Side-chain changes in a minibinder against midkine

The target is midkine from Gallus gallus.

Target sequence: AKAKKEKMKKEGSECQDWHWGPCIPNSKDCGLGYREGSCGDESRKLKCKIPCNWKKKFGADCKYKFESWGGCSAKTGVKTRSGILKKALYNAECEEVVYVSKPCTAKMKAKAKAKKGKGKD

Starting binder sequence: GYFDRYYRNASRRDRRMLRRLMRYNPYFRRIFESFLEYLLEGLDEEEQEEKLRRLRGRELRRVLEFILKYRFGMSDRQIRRLLNQ

Predicted starting complex, target first:
Amino acid sequence: AKAKKEKMKKEGSECQDWHWGPCIPNSKDCGLGYREGSCGDESRKLKCKIPCNWKKKFGADCKYKFESWGGCSAKTGVKTRSGILKKALYNAECEEVVYVSKPCTAKMKAKAKAKKGKGKD
Amino acid sequence: GYFDRYYRNASRRDRRMLRRLMRYNPYFRRIFESFLEYLLEGLDEEEQEEKLRRLRGRELRRVLEFILKYRFGMSDRQIRRLLNQ
Repeated sequence: AKAKKEKMKKEGSECQDWHWGPCIPNSKDCGLGYREGSCGDESRKLKCKIPCNWKKKFGADCKYKFESWGGCSAKTGVKTRSGILKKALYNAECEEVVYVSKPCTAKMKAKAKAKKGKGKD
Repeated sequence: GYFDRYYRNASRRDRRMLRRLMRYNPYFRRIFESFLEYLLEGLDEEEQEEKLRRLRGRELRRVLEFILKYRFGMSDRQIRRLLNQ
């Protein structure tokens, strides 16, 4: 049994060079939508979805107001500062207070004998 | 807005890539502006400058790849072709 006449009823659908436009959400800036494609004289719409939370991969949902860095601890080799939650975007669950540390070079000995004339502090 | 502020200080290479994307898709500028608003909202000027300074080269490309993939439905191959040349 040969199926030689397959797909003959779908005239104009053999185009292989489809060009697709962007996903256009039905409402707002995300969610379900459609993209329009063309191929020769044919045009088609395909469903698509834009995740509303795609921005979260870049980690900016919790906004903090940070104080100045604390002094460099010669004991640990780090300096620390705290931040207080200023704004939570997209209903993010954010800690009210966070602490951030970073490496530093301690200069506490130079401060105890400040004959350098730096005058800061 | 934030787009003009970012674009003005971007490298020649990054600006060329952004212009190509804006020409490729008329919605690109608005979508990228929305990302910048998200990134910078709630920050003071010094914090904003640090975020913008870090958003260049590889980091910019990473953001653009996500936009092209999730908002414009491009394949990874199409994205590489568009962004690499």

Every structure and binding outcome described here comes from calculation, and none from experiment.

1. Y27V, Y70M and F72L leave predicted binding about level with the starting design, which remains the template. In helix 3, Val27 keeps the tyrosine's contact with target Pro22 and adds Gly21. In helix 5, Met70 still lies against target Pro51, but Leu72 loses Pro22. Binder Arg71 takes over a hydrogen bond to target Arg35 and gives up its backbone bond to target Cys23, so gains and losses may cancel.

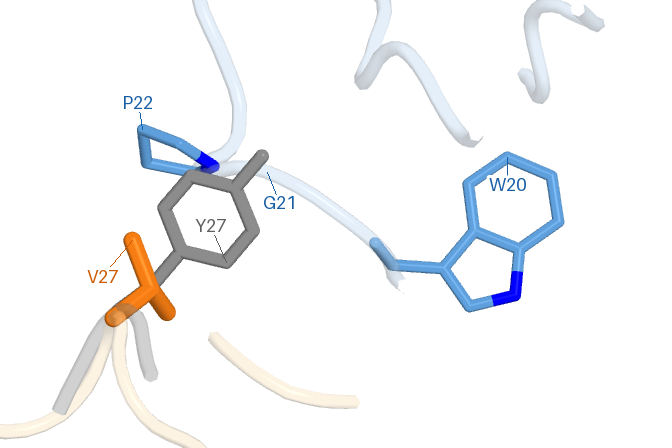
Y27V near target Trp20, Gly21 and Pro22, with the old binder overlaid on the new pose, the old side chain gray, the new one orange and target residues blue. The close-ups each come from a single predicted structure, whose polar contacts are dashed; the text counts only contacts that most of the models share.

2. L21A, L40V and L43Y make no clear difference to the score and are set aside. Binder position 21 has no steady contact in either form, and Val40 loses only a faint touch on target Lys63. The larger ring of Tyr43 reaches from a loop to target Phe66, a new contact that brings no net benefit in this combination.

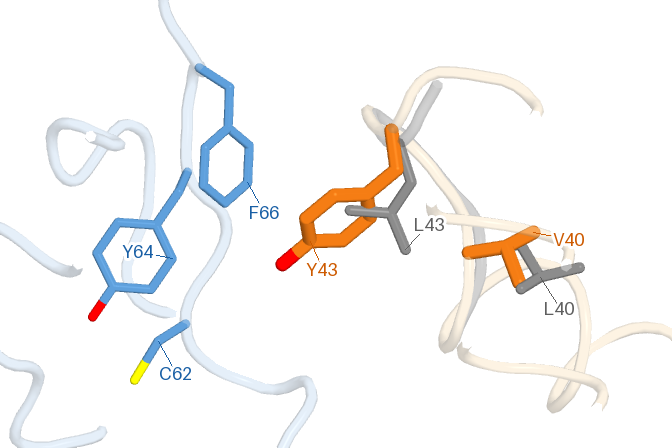
L43Y and L40V near target Cys62, Tyr64 and Phe66, with the old binder overlaid on the new pose.

3. The calculation is indifferent to F35D, L39Y and G73Q, and the template stays. Binder Leu39 and Gly73 only graze the target, whereas Phe35 rests against target Trp54 and Phe58. A charged aspartate seems a poor partner for those rings, but the variant cannot be placed reliably, so contacts cannot explain the tie.

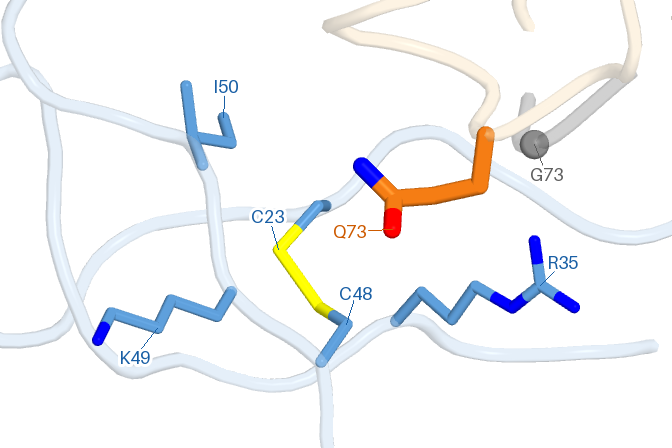
G73Q near target Cys23, Arg35, Cys48, Lys49 and Ile50, with the old binder overlaid on the new pose.

4. With S34Q, L39E and Y70F, the design is predicted to bind worse and is dropped. In the template, Ser34 and Leu39 make marginal contacts, and Tyr70 lies on target Pro51. The new pose is uncertain, and the loss cannot be assigned to the added charge, the missing hydroxyl or the longer glutamine.

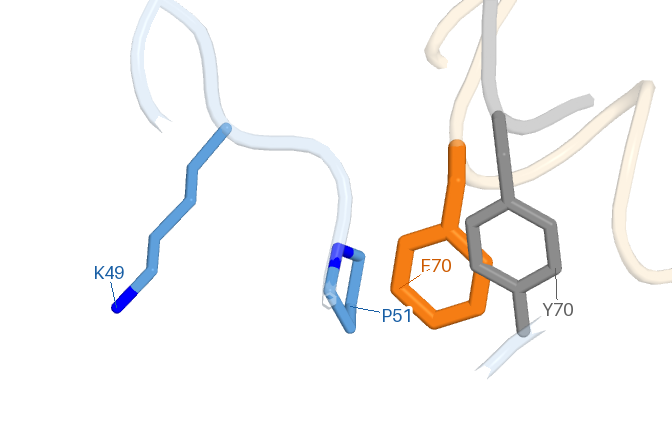
Y70F beside target Lys49 and Pro51.

5. G42E, L43W and R71Q are computed to be neutral and are not kept. In the binder loop, Glu42 reaches target Tyr64 and Phe66, while Trp43 finds no lasting partner. Gln71 loses the arginine's packing against target Ile50, but its backbone still bonds to target Cys23 and now also to Arg35. The Cys23 bond uses main-chain atoms, which is probably why it survives the swap.

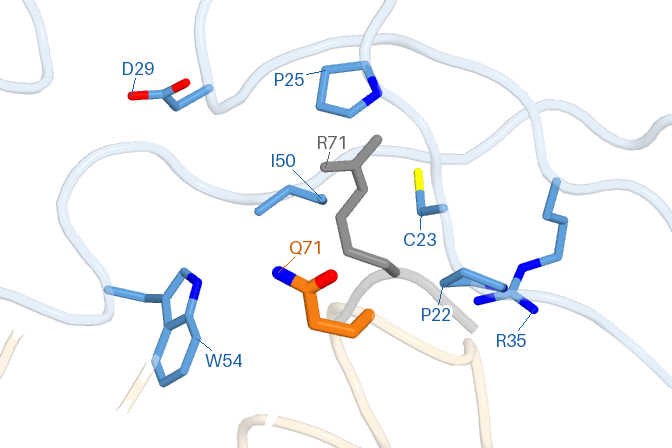
R71Q among target residues including Cys23, Arg35, Ile50 and Trp54.

6. N25I, L43E and Y70F score about the same as the template, which is retained. The pose shifts: Glu43 forms a salt bridge with target Lys63, and the ring at position 70 moves from target Pro51 to Trp54. Ile25 makes no steady contact. Binder Tyr27, Phe35 and Arg71 lose target Pro22, Trp54 and Cys23 respectively, perhaps offsetting the bridge and new contacts with target Lys28.

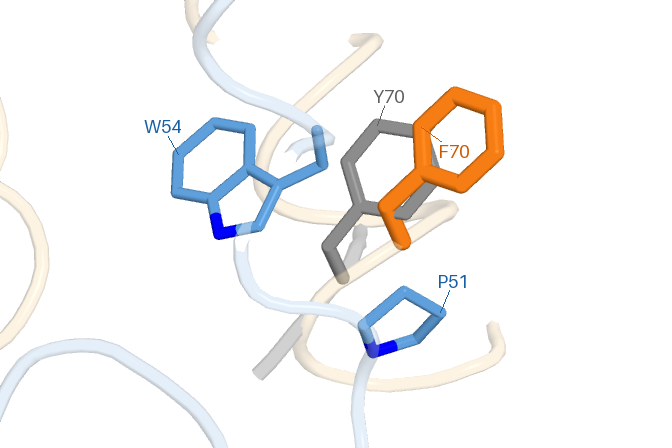
Y70F beside target Pro51 and Trp54.

7. F35V, Y38V and E41M are neither favored nor disfavored, so the template stands. Binder Glu41 is peripheral, but Tyr38 has extensive contacts, including target Lys55, Ala60, Asp61 and Leu89. Valine lacks both its reach and its hydroxyl, and at position 35 removes another ring. With no dependable pose, the tie is unexplained and is weak evidence that either ring is dispensable.

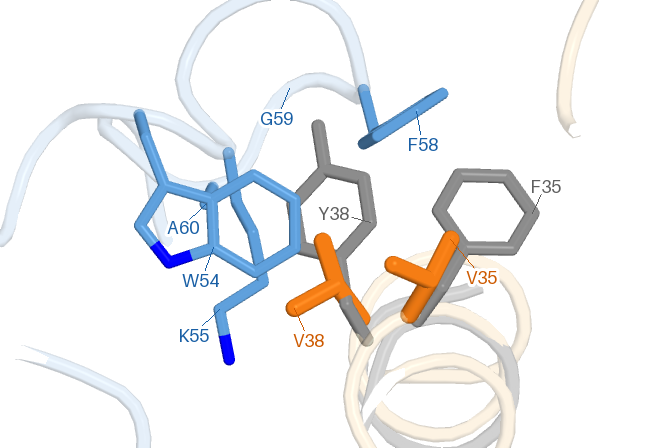
Y38V and F35V near target Trp54, Lys55, Phe58 and Ala60, with the old binder overlaid on the new pose.

8. S34E, L39E and R71Y are predicted to strengthen binding, and this design becomes the template. Tyr71 keeps the backbone bond to target Cys23 and the packing against Ile50, and adds target Trp54. An aromatic ring plausibly suits this nonpolar patch better than a charged arginine. In helix 3, Glu39 now leans on target Phe58, while Glu34 has no steady partner. This step alone cannot separate their contributions.

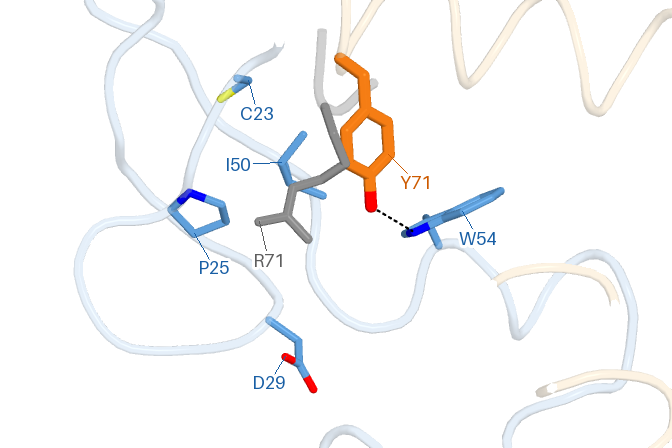
R71Y among target Cys23, Pro25, Asp29, Ile50 and Trp54.

9. E34S, E39L and E59R leave the computed result essentially unchanged and are not adopted. The restored Ser34 and Leu39 touch the target lightly, and Arg59 settles against target Phe58 as binder Arg62 leaves it. Undoing two of the previous changes costs little, which points to Tyr71 as the source of that gain, although Arg59 could be compensating.

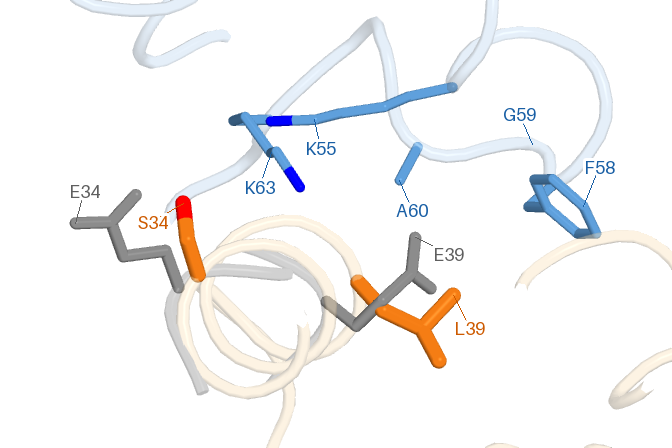
E39L and E34S near target Lys55, Phe58, Ala60 and Lys63.

10. D44L, Y71S and G73Y are strongly disfavored by the calculation and are discarded. Leucine cannot keep the salt bridge between binder Asp44 and target Arg81, and serine lacks the ring that meets target Ile50 and Trp54. Tyrosine also adds bulk where a flexible loop glycine sits near target Arg35. Any of these could contribute, and the pose is too uncertain to say which.

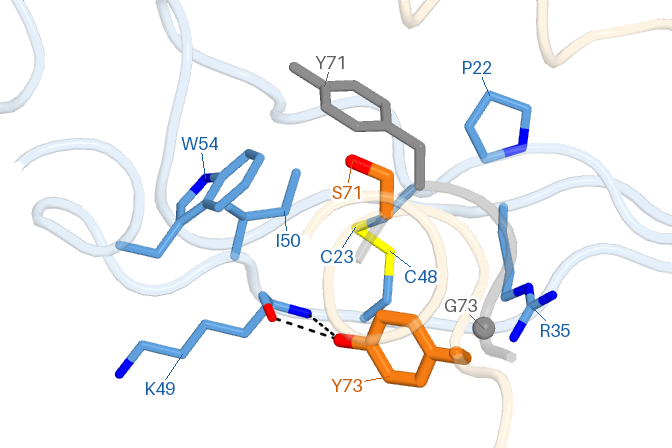
Y71S and G73Y among target residues including Cys23, Arg35, Ile50 and Trp54.

11. The design with E39L, L43Y and V63M is superior by the score and becomes the template. Tyr43 gains a contact with target Phe66 that leucine lacks. Leu39 and Met63 both keep their predecessors' contact with target Phe58, while binder Arg62 loses it. An uncharged leucine and a longer, flexible methionine may fit that ring better. L43Y and E39L each appear in an earlier tie, so Met63 or the combination may be responsible.

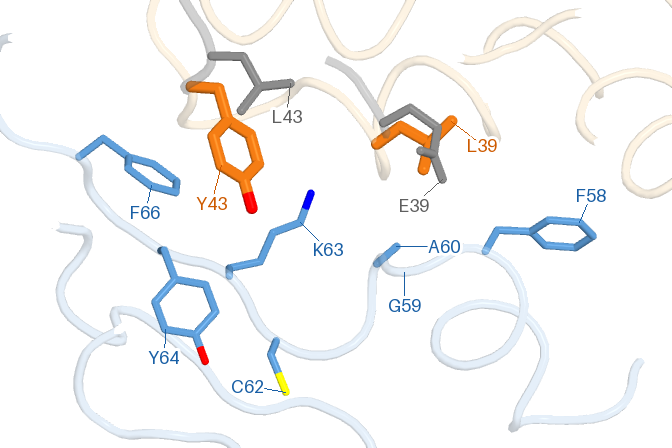
E39L and L43Y near target residues including Phe58, Lys63, Tyr64 and Phe66.

12. Predicted binding holds steady with E41Y, Y70F and Y71F, and the template is unchanged. Tyr41 lies against target Lys63 and Lys86 and hydrogen-bonds to the latter, where glutamate only brushes Lys63. Phe70 keeps target Pro51, and Phe71 keeps target Ile50 and Cys23 while adding Pro22. The rings at binder positions 70 and 71 therefore seem to matter more than their hydroxyls.

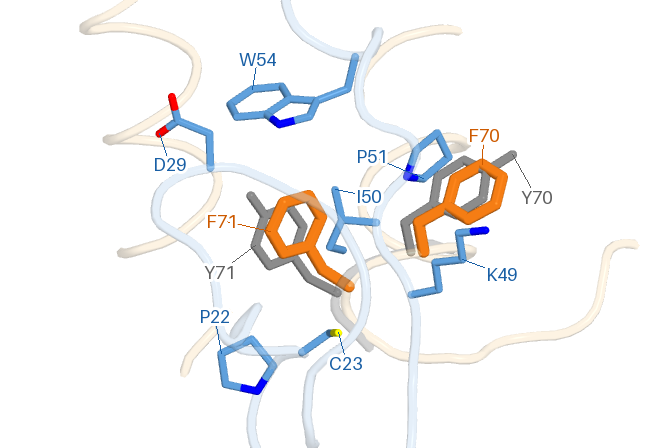
Y71F and Y70F among target residues including Pro22, Cys23, Ile50 and Pro51.

13. F35W, E47D and M63V are predicted to weaken binding and are not carried forward. Trp35 still meets target Trp54 and Phe58, and Asp47 in helix 4 keeps a salt bridge to target Arg81. Val63 touches target Trp54 instead of Phe58, and binder Phe72 loses its backbone bond to target Arg35. Losing methionine's cover of Phe58 is a plausible cause, as is the bulk of tryptophan.

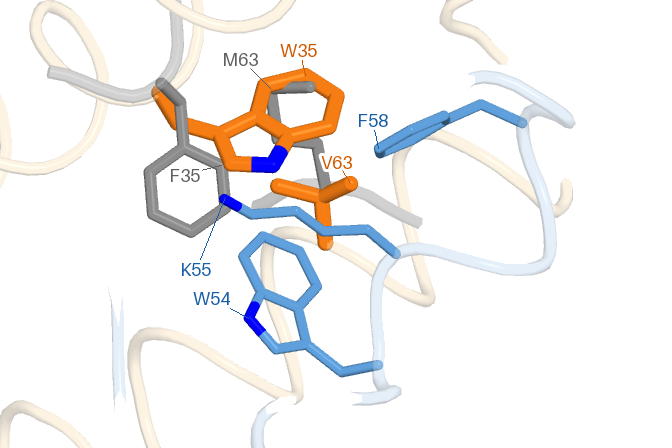
F35W and M63V beside target Trp54, Lys55 and Phe58.

14. P26S, E33Q and R56K are computed to be slightly favorable and enter the template. Binder positions 26 and 56 lie in loops, and position 33 is in helix 3. None has a lasting contact with the target before or after, so the interface does not explain this small gain.

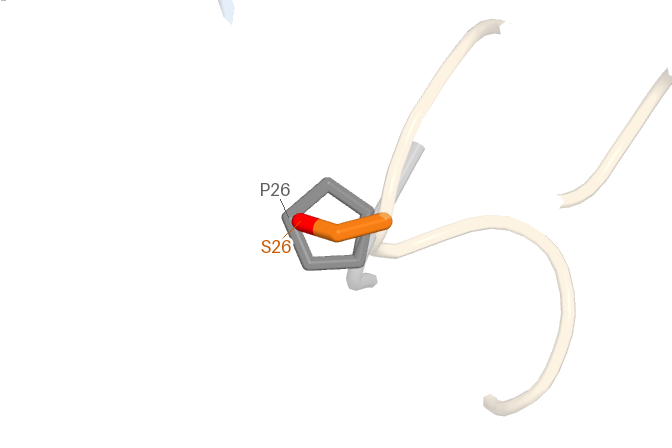
P26S, with no target residue close enough to be drawn.

15. F35W, L39R and E47D give a design that is inferior by the score, and the template stays. Trp35 retains target Trp54 and Phe58, and Arg39 is as marginal as leucine. Asp47 keeps a salt bridge to target Lys102 and adds one to Arg81. However, binder Met63 and Phe66 both lose target Phe58, suggesting that tryptophan crowds its neighbors and that extra salt bridges do not compensate. F35W and E47D also occur together in step 13, so neither is isolated.

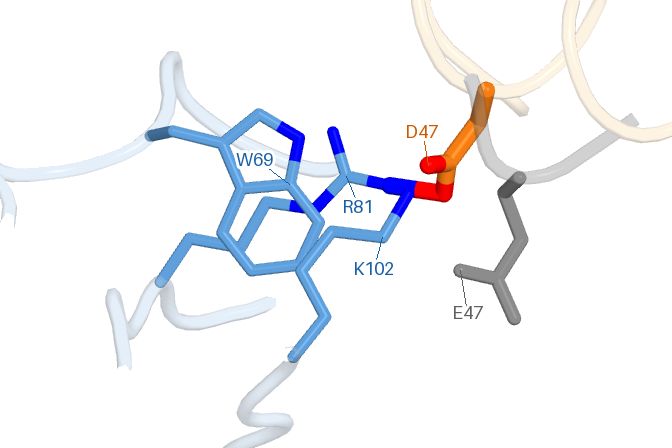
E47D near target Trp69, Arg81 and Lys102.

The best design is the template from step 14, which carries P26S, E33Q, S34E, L43Y, R56K, V63M and R71Y. It is predicted to bind far better than the start, with moderate confidence in the modelled interface.

Final binder sequence: GYFDRYYRNASRRDRRMLRRLMRYNSYFRRIFQEFLEYLLEGYDEEEQEEKLRRLKGRELRRMLEFILKYYFGMSDRQIRRLLNQ

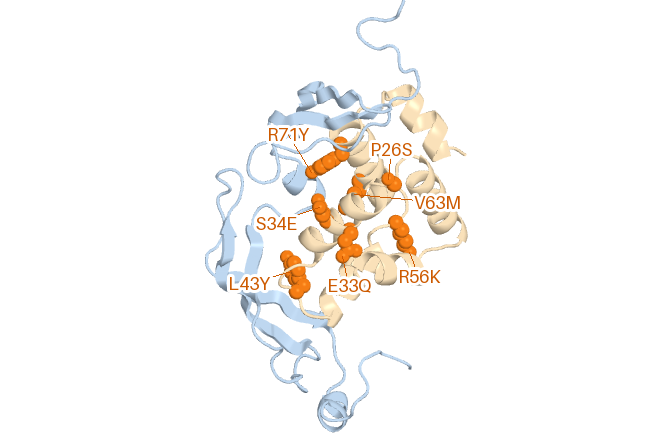
The whole final complex, with the target pale blue, the binder pale orange and side chains that differ from the start as orange spheres.

The predictions favor nonpolar cover for target Trp54 and Phe58, supplied by binder Phe35, Met63 and Phe66, with Tyr38 alongside, hydrogen-bonded to the backbone of target Ala60. They also favor an aromatic ring at binder position 71, either tyrosine or phenylalanine, against target Pro22 and Ile50, with its backbone bonded to target Cys23. Binder Tyr27, Tyr70 and Phe72 extend this packing over target Pro22 and Pro51.

Elsewhere, the favored design sets Tyr43 against target Phe66, and acidic residues at binder positions 44, 46 and 47 against target Arg81 and Lys102. Added peripheral contacts often leave the score unchanged. The calculations argue against pairing Trp35 with Asp47 in the binder, and against removing the ring at 71 and the charge at 44 while enlarging Gly73. Because the changes come in groups, each preference for a single residue remains an inference.